# An antibody against a poppy SKP1 domain

The surface in question is a patch of helices and neighbouring loops, where aromatic and oily side chains lie among charged ones. It belongs to the SKP1 component POZ domain-containing protein of Papaver atlanticum, and the binder is an antibody Fv. Every structure and outcome here is computed, and none comes from an assay.

Target: MSAAPAKMITLNSSDEESFVIEESIALQSKTLEHMITDKEIDENTIIYLTKYIRGNTLAKVIAYLNKHGEAEIGNEDKKIWGAQFMKFDVRTNTKLLFDMSMAAYFLNIKGLMDLKDKK

Starting binder: VH: EVQLVESGGGLVQPGGSLRLSCAASGFTFDYSYAHWVRQAPGKGLEWVGWIDTDDGETDYADSVKGRFTISADTSKNTAYLQMNSLRAEDTAVYYCARDDFGEEYWGQGTLVTVSS VL: DIQMTQSPSSLSASVGDRVTITCRASQDIIRFLAWYQQKPGKAPKLLIYSADKLYSGVPSRFSGSGSGTDFTLTISSLQPEDFATYYCQQDFNFPDTFGQGTKVEIK

Folding the sequences together gives this model.
């Protein structure tokens, strides 16, 4: 028996690229959680991320959130994936690493901030 | 040691132009957000604008938009504030600041006076 | 633009007093609020970021609280070196705006 249809939200990056994700996935971001729970969001509502978060960065953030929203994957497996994600996809592009750092703080995504071992 | 040093301030007549520099040492600007913040004598702080020093994206306060331009030259490790069509209300100490969420550095400021 | 309103504009207090400064945003800024200290002739120094996080090297007598639109900076036991002007700043949306400042004077 399927649950009710997943509620989708649209995110718009600072350079105006659009991404559709499940609301449940977005709730891993404390910033998005605040925006969603304080507003009455429907399928026509777009959340605009007007500061810092470009589309190529947002795509990587969404990939992270989707992986960590998979209910059947244990926390240790998510940490291993996250570490490899940062090592191979993000850290080999220094600008993307910096941009991911700013996105992680702005969106308040604890797991992503933890992967950015900064002094 | 990380330092930011502003220079280029001085006295200029209304309608004139001036270019401020923010030279960085102890780090490279190639992965930084740089901000310009000003403070009129006896007044509070006012954000002027911002640049991503890698790709050149900028934004500005409405009070300076269209008149001021922020740029960066990573080969010289320096950010710039080009100020055109200066007005008396632009008189202030101008600070540059580096923002890297977890590390924040400010320069000492440079005074710009716009007066006849 | 998001307007930031500080209260009070100035205050006088004795060494050892608990001092509270408030900052109100004209719209919801979640937790994107910083507190700065500025002494005469010097650049501002970051004290608190993200509403309640203490910046490195800042004494633990400084603390921040609040979210949404109402924020507070607290100095739990005022020291002579805390004589300064304090500013709040939002960094939720451009332009990054500051409060008008609060001057703290030691009696």
């Amino acid at each position: 028996m399927s649950a009710a249809p997943a509620k989708m939200i649209t995110l718009n990056s600072s350079d105006e690229e659009s991404f559709v994700i499940e609301e449940s996935i977005a709730l891993q971001s404390k910033t998005l959680e605040h925006m969603i729970t304080d507003k009455e969001i429907d399928e026509n509502t777009i959340i605009y991320l007007t500061k810092y978060i470009r589309g190529n960065t947002l795509a990587k953030v969404i990939a992270y959130l989707n992986k960590h929203g998979e209910a059947e994957i244990g926390n240790e497996d998510k940490k291993i994936w996250g570490a490899q994600f940062m090592k191979f996809d993000v850290r080999t592009n220094t600008k993307l690493l910096f941009d991911m750092s700013m996105a992680a703080y702005f969106l308040n995504i604890k797991g992503l901030m933890d992967l950015k071992d900064k002094k | 040691e990380v330092q930011l040093v502003e220079s280029g301030g001085g006295l200029v007549q209304p309608g004139g132009s001036l270019r401020l520099s923010c030279a960085a040492s102890g780090f490279t600007f190639d992965y930084s957000y740089a901000h310009w913040v000003r403070q009129a004598p006896g007044k509070g702080l006012e954000w002027v604008g911002w640049i991503d020093t890698d790709d050149g994206e900028t934004d500005y306060a409405d009070s300076v938009k269209g008149r001021f331009t922020i740029s960066a030259d990573t080969s010289k490790n320096t950010a710039y504030l080009q100020m055109n069509s200066l007005r008396a209300e632009d008189t202030a100490v101008y600070y540059c600041a580096r923002d890297d969420f977890g590390e924040e550095y400010w320069g000492q400021g440079t005074l710009v006076t716009v007066s006849s | 633009d998001i307007q930031m309103t500080q209260s009070p504009s100035s205050l006088s207090a004795s060494v050892g007093d608990r001092v509270t400064i408030t900052c109100r945003a004209s719209q919801d800024i979640i937790r994107f609020l910083a507190w700065y200290q500025q002494k005469p002739g010097k650049a501002p120094k970051l004290l608190i970021y993200s509403a309640d996080k203490l910046y490195s090297g800042v004494p633990s007598r400084f603390s921040g609280s609040g979210s949404g639109t109402d924020f507070t900076l607290t100095i739990s036991s005022l020291q002579p070196e805390d004589f300064a002007t304090y500013y709040c700043q939002q960094d939720f949306n451009f332009p990054d705006t500051f409060g008008q400042g609060t001057k703290v004077e030691i009696k």

HC and LC mark the antibody's heavy and light chains, each numbered sequentially, and unmarked residues are the target's. Each trial makes swaps in the incumbent, the best design so far, and is compared with it.

## The heavy chain loops and their neighbours

What does HC S32Q + HC D54Q + HC F101Y + LC D96T do? HC S32 grazes F98, HC F101 rests on M102 and Y105, and the two aspartates pair with K95 and K51, respectively. Predicted affinity is far lower, and no reliable pose emerges. Losing two salt bridges may contribute.

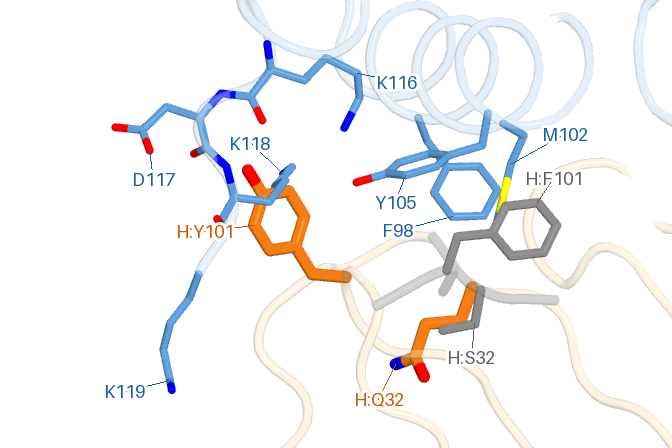
HC F101Y and HC S32Q on the earlier pose near F98, M102 and Y105, with old side chains gray, new ones orange and target residues blue. Only one of the repeated predictions is pictured each time, with dashes for its possible hydrogen bonds; the description keeps to bonds found in a majority of the models.

How about HC H35R + HC F101L, changing a histidine that brushes Y52 and the ring against M102 and Y105? The modelled interface deteriorates sharply, with no dependable pose. A long, charged arginine may fit poorly beside Y52.

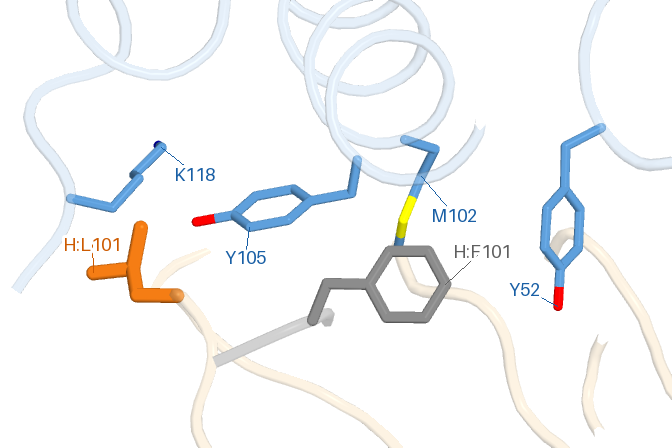
HC F101L on the earlier pose near M102 and Y105.

Does HC Y33I + HC D52F + LC F32L + LC D96L help? HC Y33 contacts Y52, F98 and M102, and LC F32 contacts T31 and F106. HC D52 pairs with R54 and K95, LC D96 with K51. This is expected to hurt badly, and the pose becomes uncertain. Aliphatic groups may substitute poorly for the rings, and oily ones cannot form salt bridges.

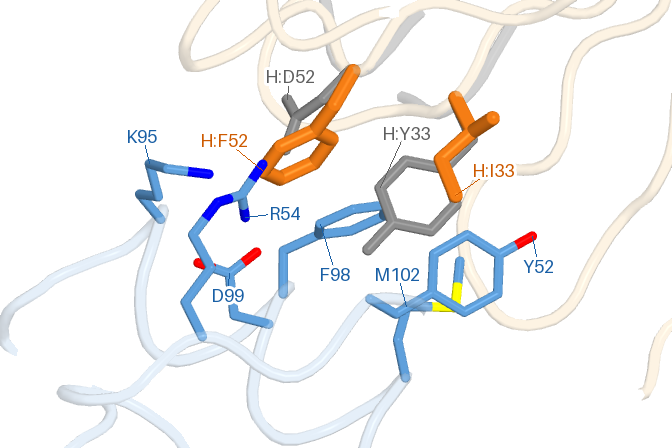
HC D52F and HC Y33I on the earlier pose near Y52, R54 and K95.

What follows from HC Y31I + HC S32A + HC D54Y + LC D96Y? HC Y31 lies against T94, K95 and F98, HC S32 skims F98, and the aspartates pair with K95 and K51. The design is much less likely to bind, by the model. Without a trustworthy pose, no single swap can be blamed.

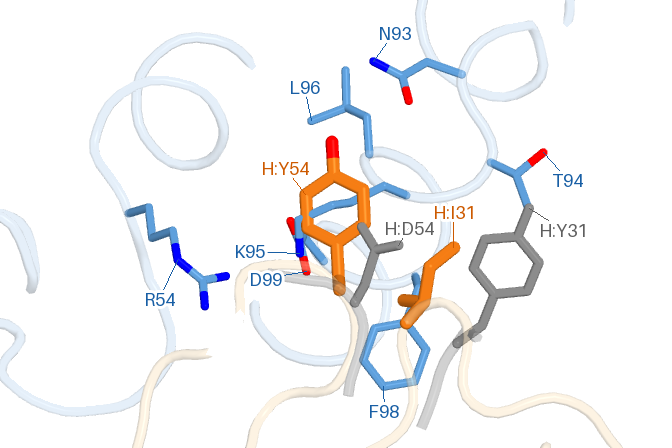
HC Y31I and HC D54Y on the earlier pose near T94, K95 and F98.

And HC D52M + HC D55I + HC D99E + HC F101W? The first two aspartates pair with R54 and K95, the third grazes Y52 and M102, and HC F101 meets M102 and Y105. The set is predicted to weaken binding greatly and yields no clear pose, perhaps because two basic target residues lose acidic partners.

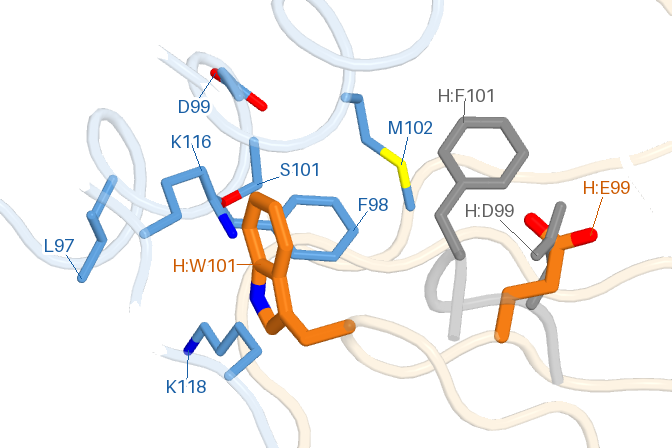
HC F101W and HC D99E on the earlier pose near F98 and M102.

What about just HC D54Y + HC D99E, at the salt bridge to K95 and the light contact with Y52 and M102? Predicted affinity is higher, and this becomes the incumbent. HC Y54 packs against K95, HC E99 hydrogen-bonds to Y52, and HC F101 trades Y105 for F98. Lysine's hydrocarbon stem plausibly suits a ring, while glutamate reaches farther than aspartate. Both swaps appeared in earlier losing sets, so a set's outcome does not judge each member.

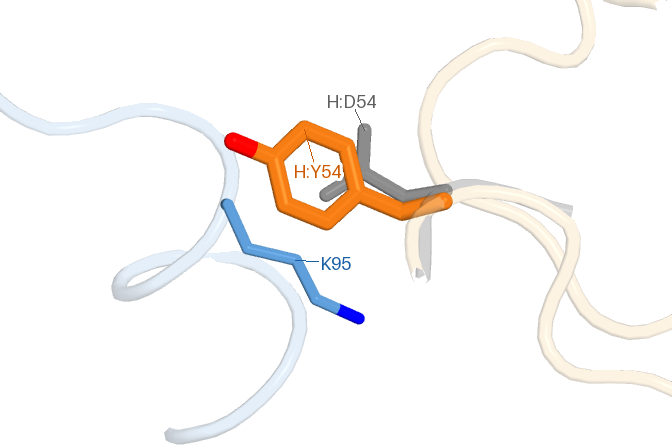
HC D54Y beside K95.

How does HC Y33R + LC R31N fare? The tyrosine touches Y52, F98 and M102, while the arginine now has no steady partner. The modelled interface deteriorates. HC R33 keeps Y52 and M102 but loses F98, LC N31 finds no partner, and HC D52 loses its bridge to R54. This hydrophobic spot probably prefers tyrosine to a charge.

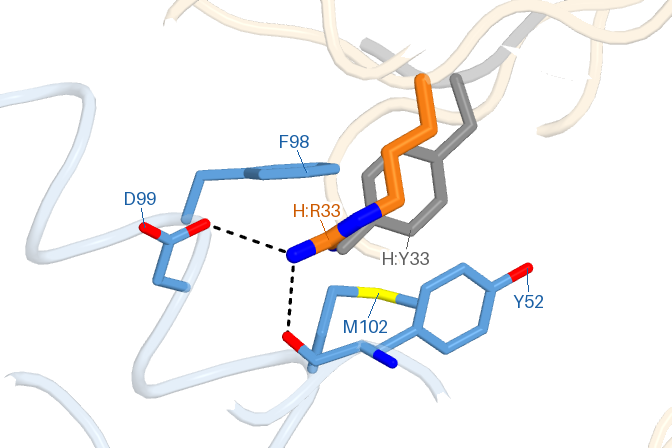
HC Y33R near Y52, F98 and M102.

Where does HC Y31L + HC D52W + HC D55F + HC E99L lead? HC Y31 covers T94, K95 and F98, both aspartates pair with R54, HC D52 also with K95, and HC E99 bonds to Y52. Predicted affinity falls steeply and the model cannot settle on a pose, possibly because three polar anchors disappear together.

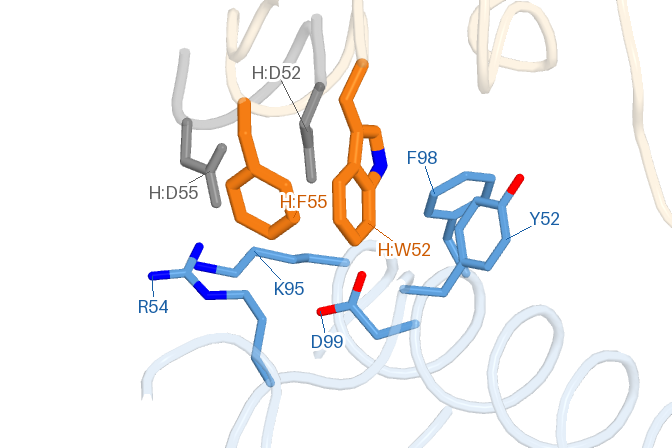
HC D52W and HC D55F near R54 and K95.

## The aromatic contacts of both chains

What happens with LC S50P + LC F92M, where the serine hydrogen-bonds to Y105 and the phenylalanine lies on M35 and F106? The pair is expected to hurt. The binder shifts, LC M92 meets Y48, L49 and the K51 backbone, and LC P50 only skims T31, Y105 and F106. Proline's lack of a hydroxyl may matter, as may LC D28 losing H34.

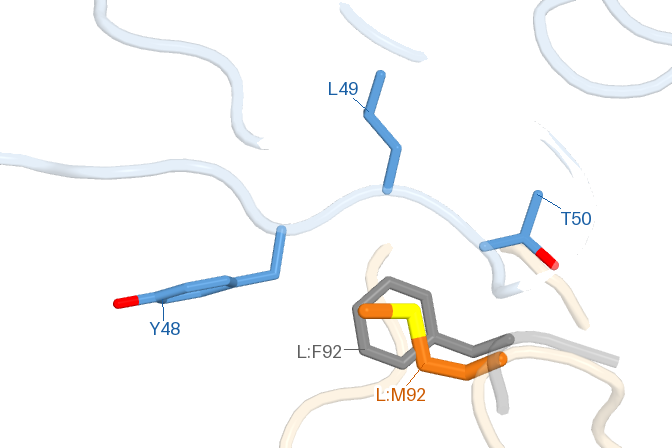
LC F92M near Y48, L49 and T50, with the old binder laid onto the new pose.

Does HC Y33L + HC Y54D + HC F101E + LC F94W help? In order, these rings touch Y52, F98 and M102; K95; L97, F98, S101 and K119; and K51. Binding is predicted to weaken severely, with no credible pose. Stripping three rings from the heavy chain is a plausible cause.

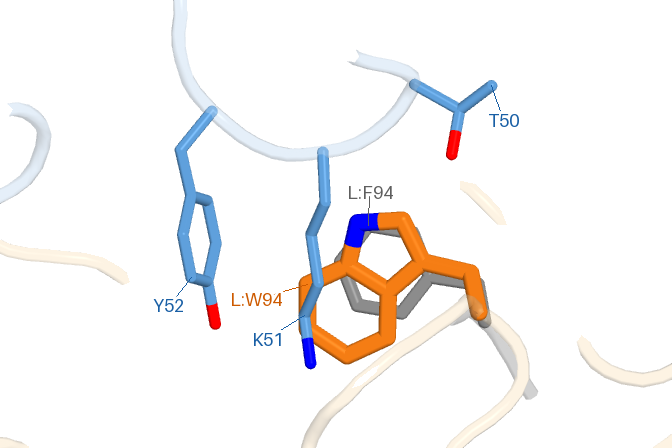
LC F94W on the earlier pose near K51 and Y52.

What of HC Y33W + HC W50E, where both rings touch Y52 and the tyrosine also meets F98 and M102? The design is far less likely to bind, by the model, and its placement is unresolved. Tryptophan may crowd the site, or glutamate may leave Y52 poorly covered.

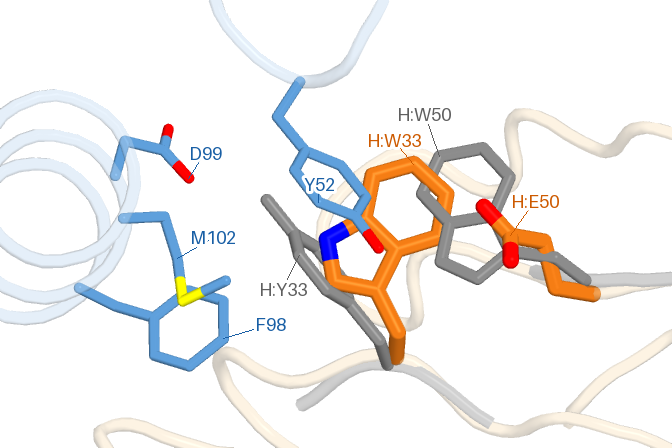
HC Y33W and HC W50E on the earlier pose near Y52 and F98.

How does HC Y31L + HC Y33M + HC G102Y + LC D28Q compare? The tyrosines share F98, the glycine grazes K116, and LC D28 bonds to H34. The modelled interface deteriorates greatly, leaving no firm pose. Changed packing around F98 could be responsible, as could bulk replacing glycine.

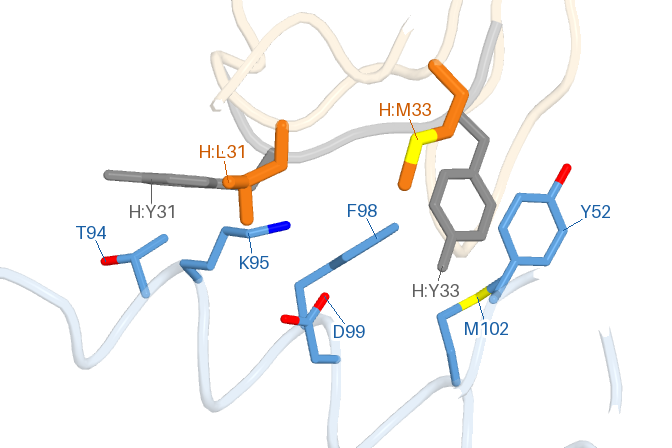
HC Y33M and HC Y31L near Y52, K95 and F98.

And HC S32E + HC Y33E + HC F101I + HC E103K? The first three positions all touch F98, the serine only faintly, while HC E103 has no steady contact. Predicted affinity is much lower, with no convincing pose. Two new acids may be unwelcome beside hydrophobic F98 and the target's acidic D99.

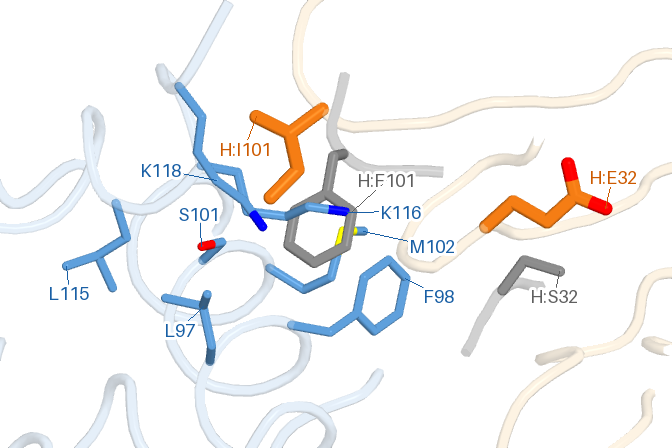
HC F101I and HC S32E near L97, F98 and M102.

What comes of HC Y31I + LC D91Q, where the tyrosine covers T94, K95 and F98 and the aspartate's backbone bonds to K51? The modelled interface improves, and the pair joins the incumbent. Both positions keep their partners, and HC E99 gains packing against M102. Isoleucine appears sufficient here, though the contacts do not reveal which swap helps.

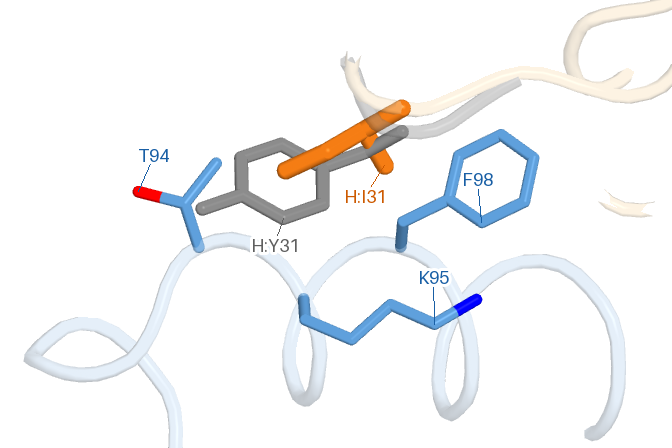
HC Y31I against T94, K95 and F98.

## The outer edges of the interface

What does HC F101K + LC Q91D do? The ring now touches S101, Y105 and K116, and the glutamine's backbone bonds to K51. The pair is predicted to weaken binding. HC K101 contacts S101 and M102, the backbone bond survives, and new contacts form with R91 and Y52. These changes leave the decline unexplained.

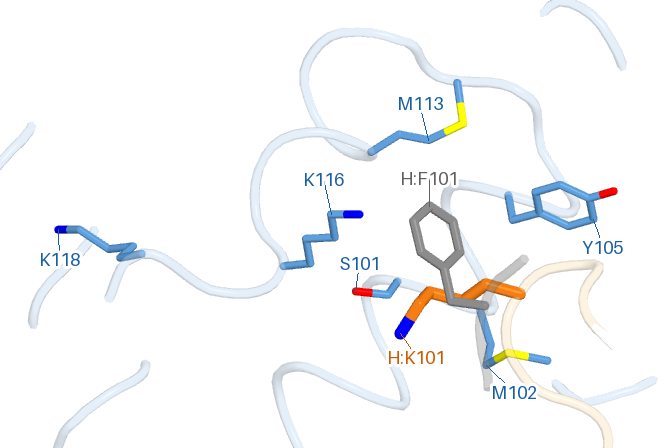
HC F101K near S101, M102 and Y105.

What if the pair is HC F101K + LC N93A, changing the same ring and an asparagine bonded to T50? Predicted affinity is about the same, so the incumbent stays. In a shifted pose, HC K101 lies along L97, F98 and S101 and makes a backbone bond to K116. LC A93 brushes K51, and LC R31 takes over H34 from LC D28 and LC I30. Lysine seems tolerable in this setting, hinting that LC Q91D contributed to the previous loss.

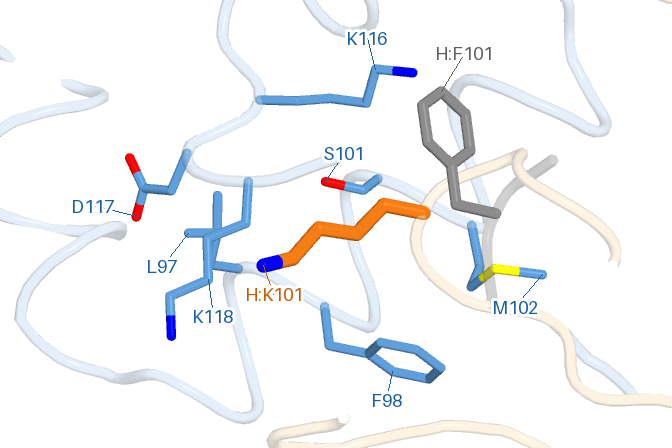
HC F101K near L97, F98 and K116.

How does HC E57D + LC D28S + LC I30S + LC K53N fare? HC E57 pairs with R54, LC D28 bonds to H34, LC I30 touches H34 and M35, and LC K53 has no steady partner. By the model, the design is more likely to bind, and it becomes the incumbent. The pose shifts: HC D57 retains R54, LC S28 sits free, LC S30 bonds to the Y48 backbone, and LC N53 bonds to N108. Smaller side chains may let LC R31 settle onto H34 and M35, though no swap is isolated.

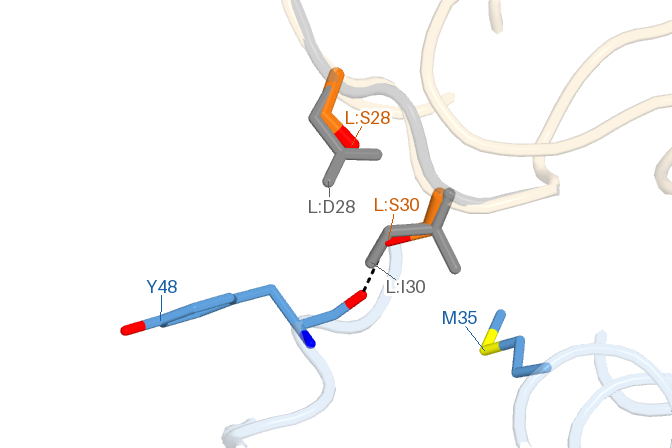
LC I30S and LC D28S near M35 and Y48, with the old binder laid onto the new pose.

## What the target wants

The best design carries HC Y31I + HC D54Y + HC E57D + HC D99E + LC D28S + LC I30S + LC K53N + LC D91Q. Its predicted affinity is far higher than the starting binder's, and its modelled pose is confident.

Final binder: VH: EVQLVESGGGLVQPGGSLRLSCAASGFTFDISYAHWVRQAPGKGLEWVGWIDTYDGDTDYADSVKGRFTISADTSKNTAYLQMNSLRAEDTAVYYCAREDFGEEYWGQGTLVTVSS VL: DIQMTQSPSSLSASVGDRVTITCRASQSISRFLAWYQQKPGKAPKLLIYSADNLYSGVPSRFSGSGSGTDFTLTISSLQPEDFATYYCQQQFNFPDTFGQGTKVEIK

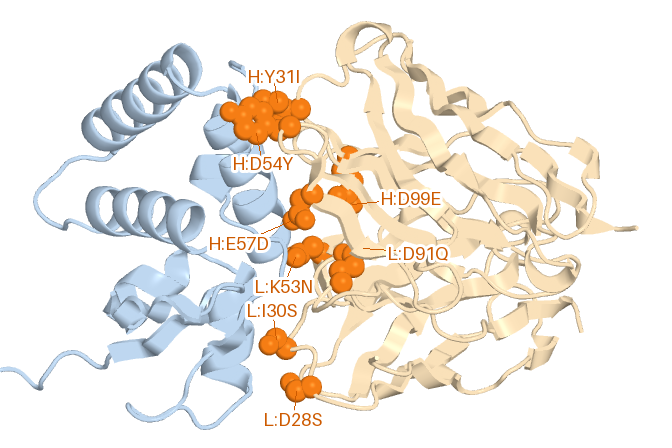
The final complex, with the target pale blue, the binder pale orange and side chains changed from the start as orange spheres.

The predictions favor hydrophobic cover for Y52, F98 and M102, supplied by HC I31, HC Y33, HC W50 and HC F101. Every set replacing HC Y33 loses, although it is never changed alone. On the light chain, they favor rings at LC 32, 92 and 94, which cover M35, F106 and the stretch from Y48 to Y52.

Around that core, they favor acids at HC 52 and 57 facing K95 and R54, tyrosine at HC 54 along K95, and glutamate at HC 99 by M102. Small polar residues at LC 30 and 53 supply hydrogen bonds, LC Q91 lies against F106, and LC R31 pairs with D38.

The predictions argue against removing several heavy chain acids or rings together, putting a charge at HC 33, or disturbing LC D96, which ends up bonded to Y52. Since all these swaps come in groups, each warning is tentative.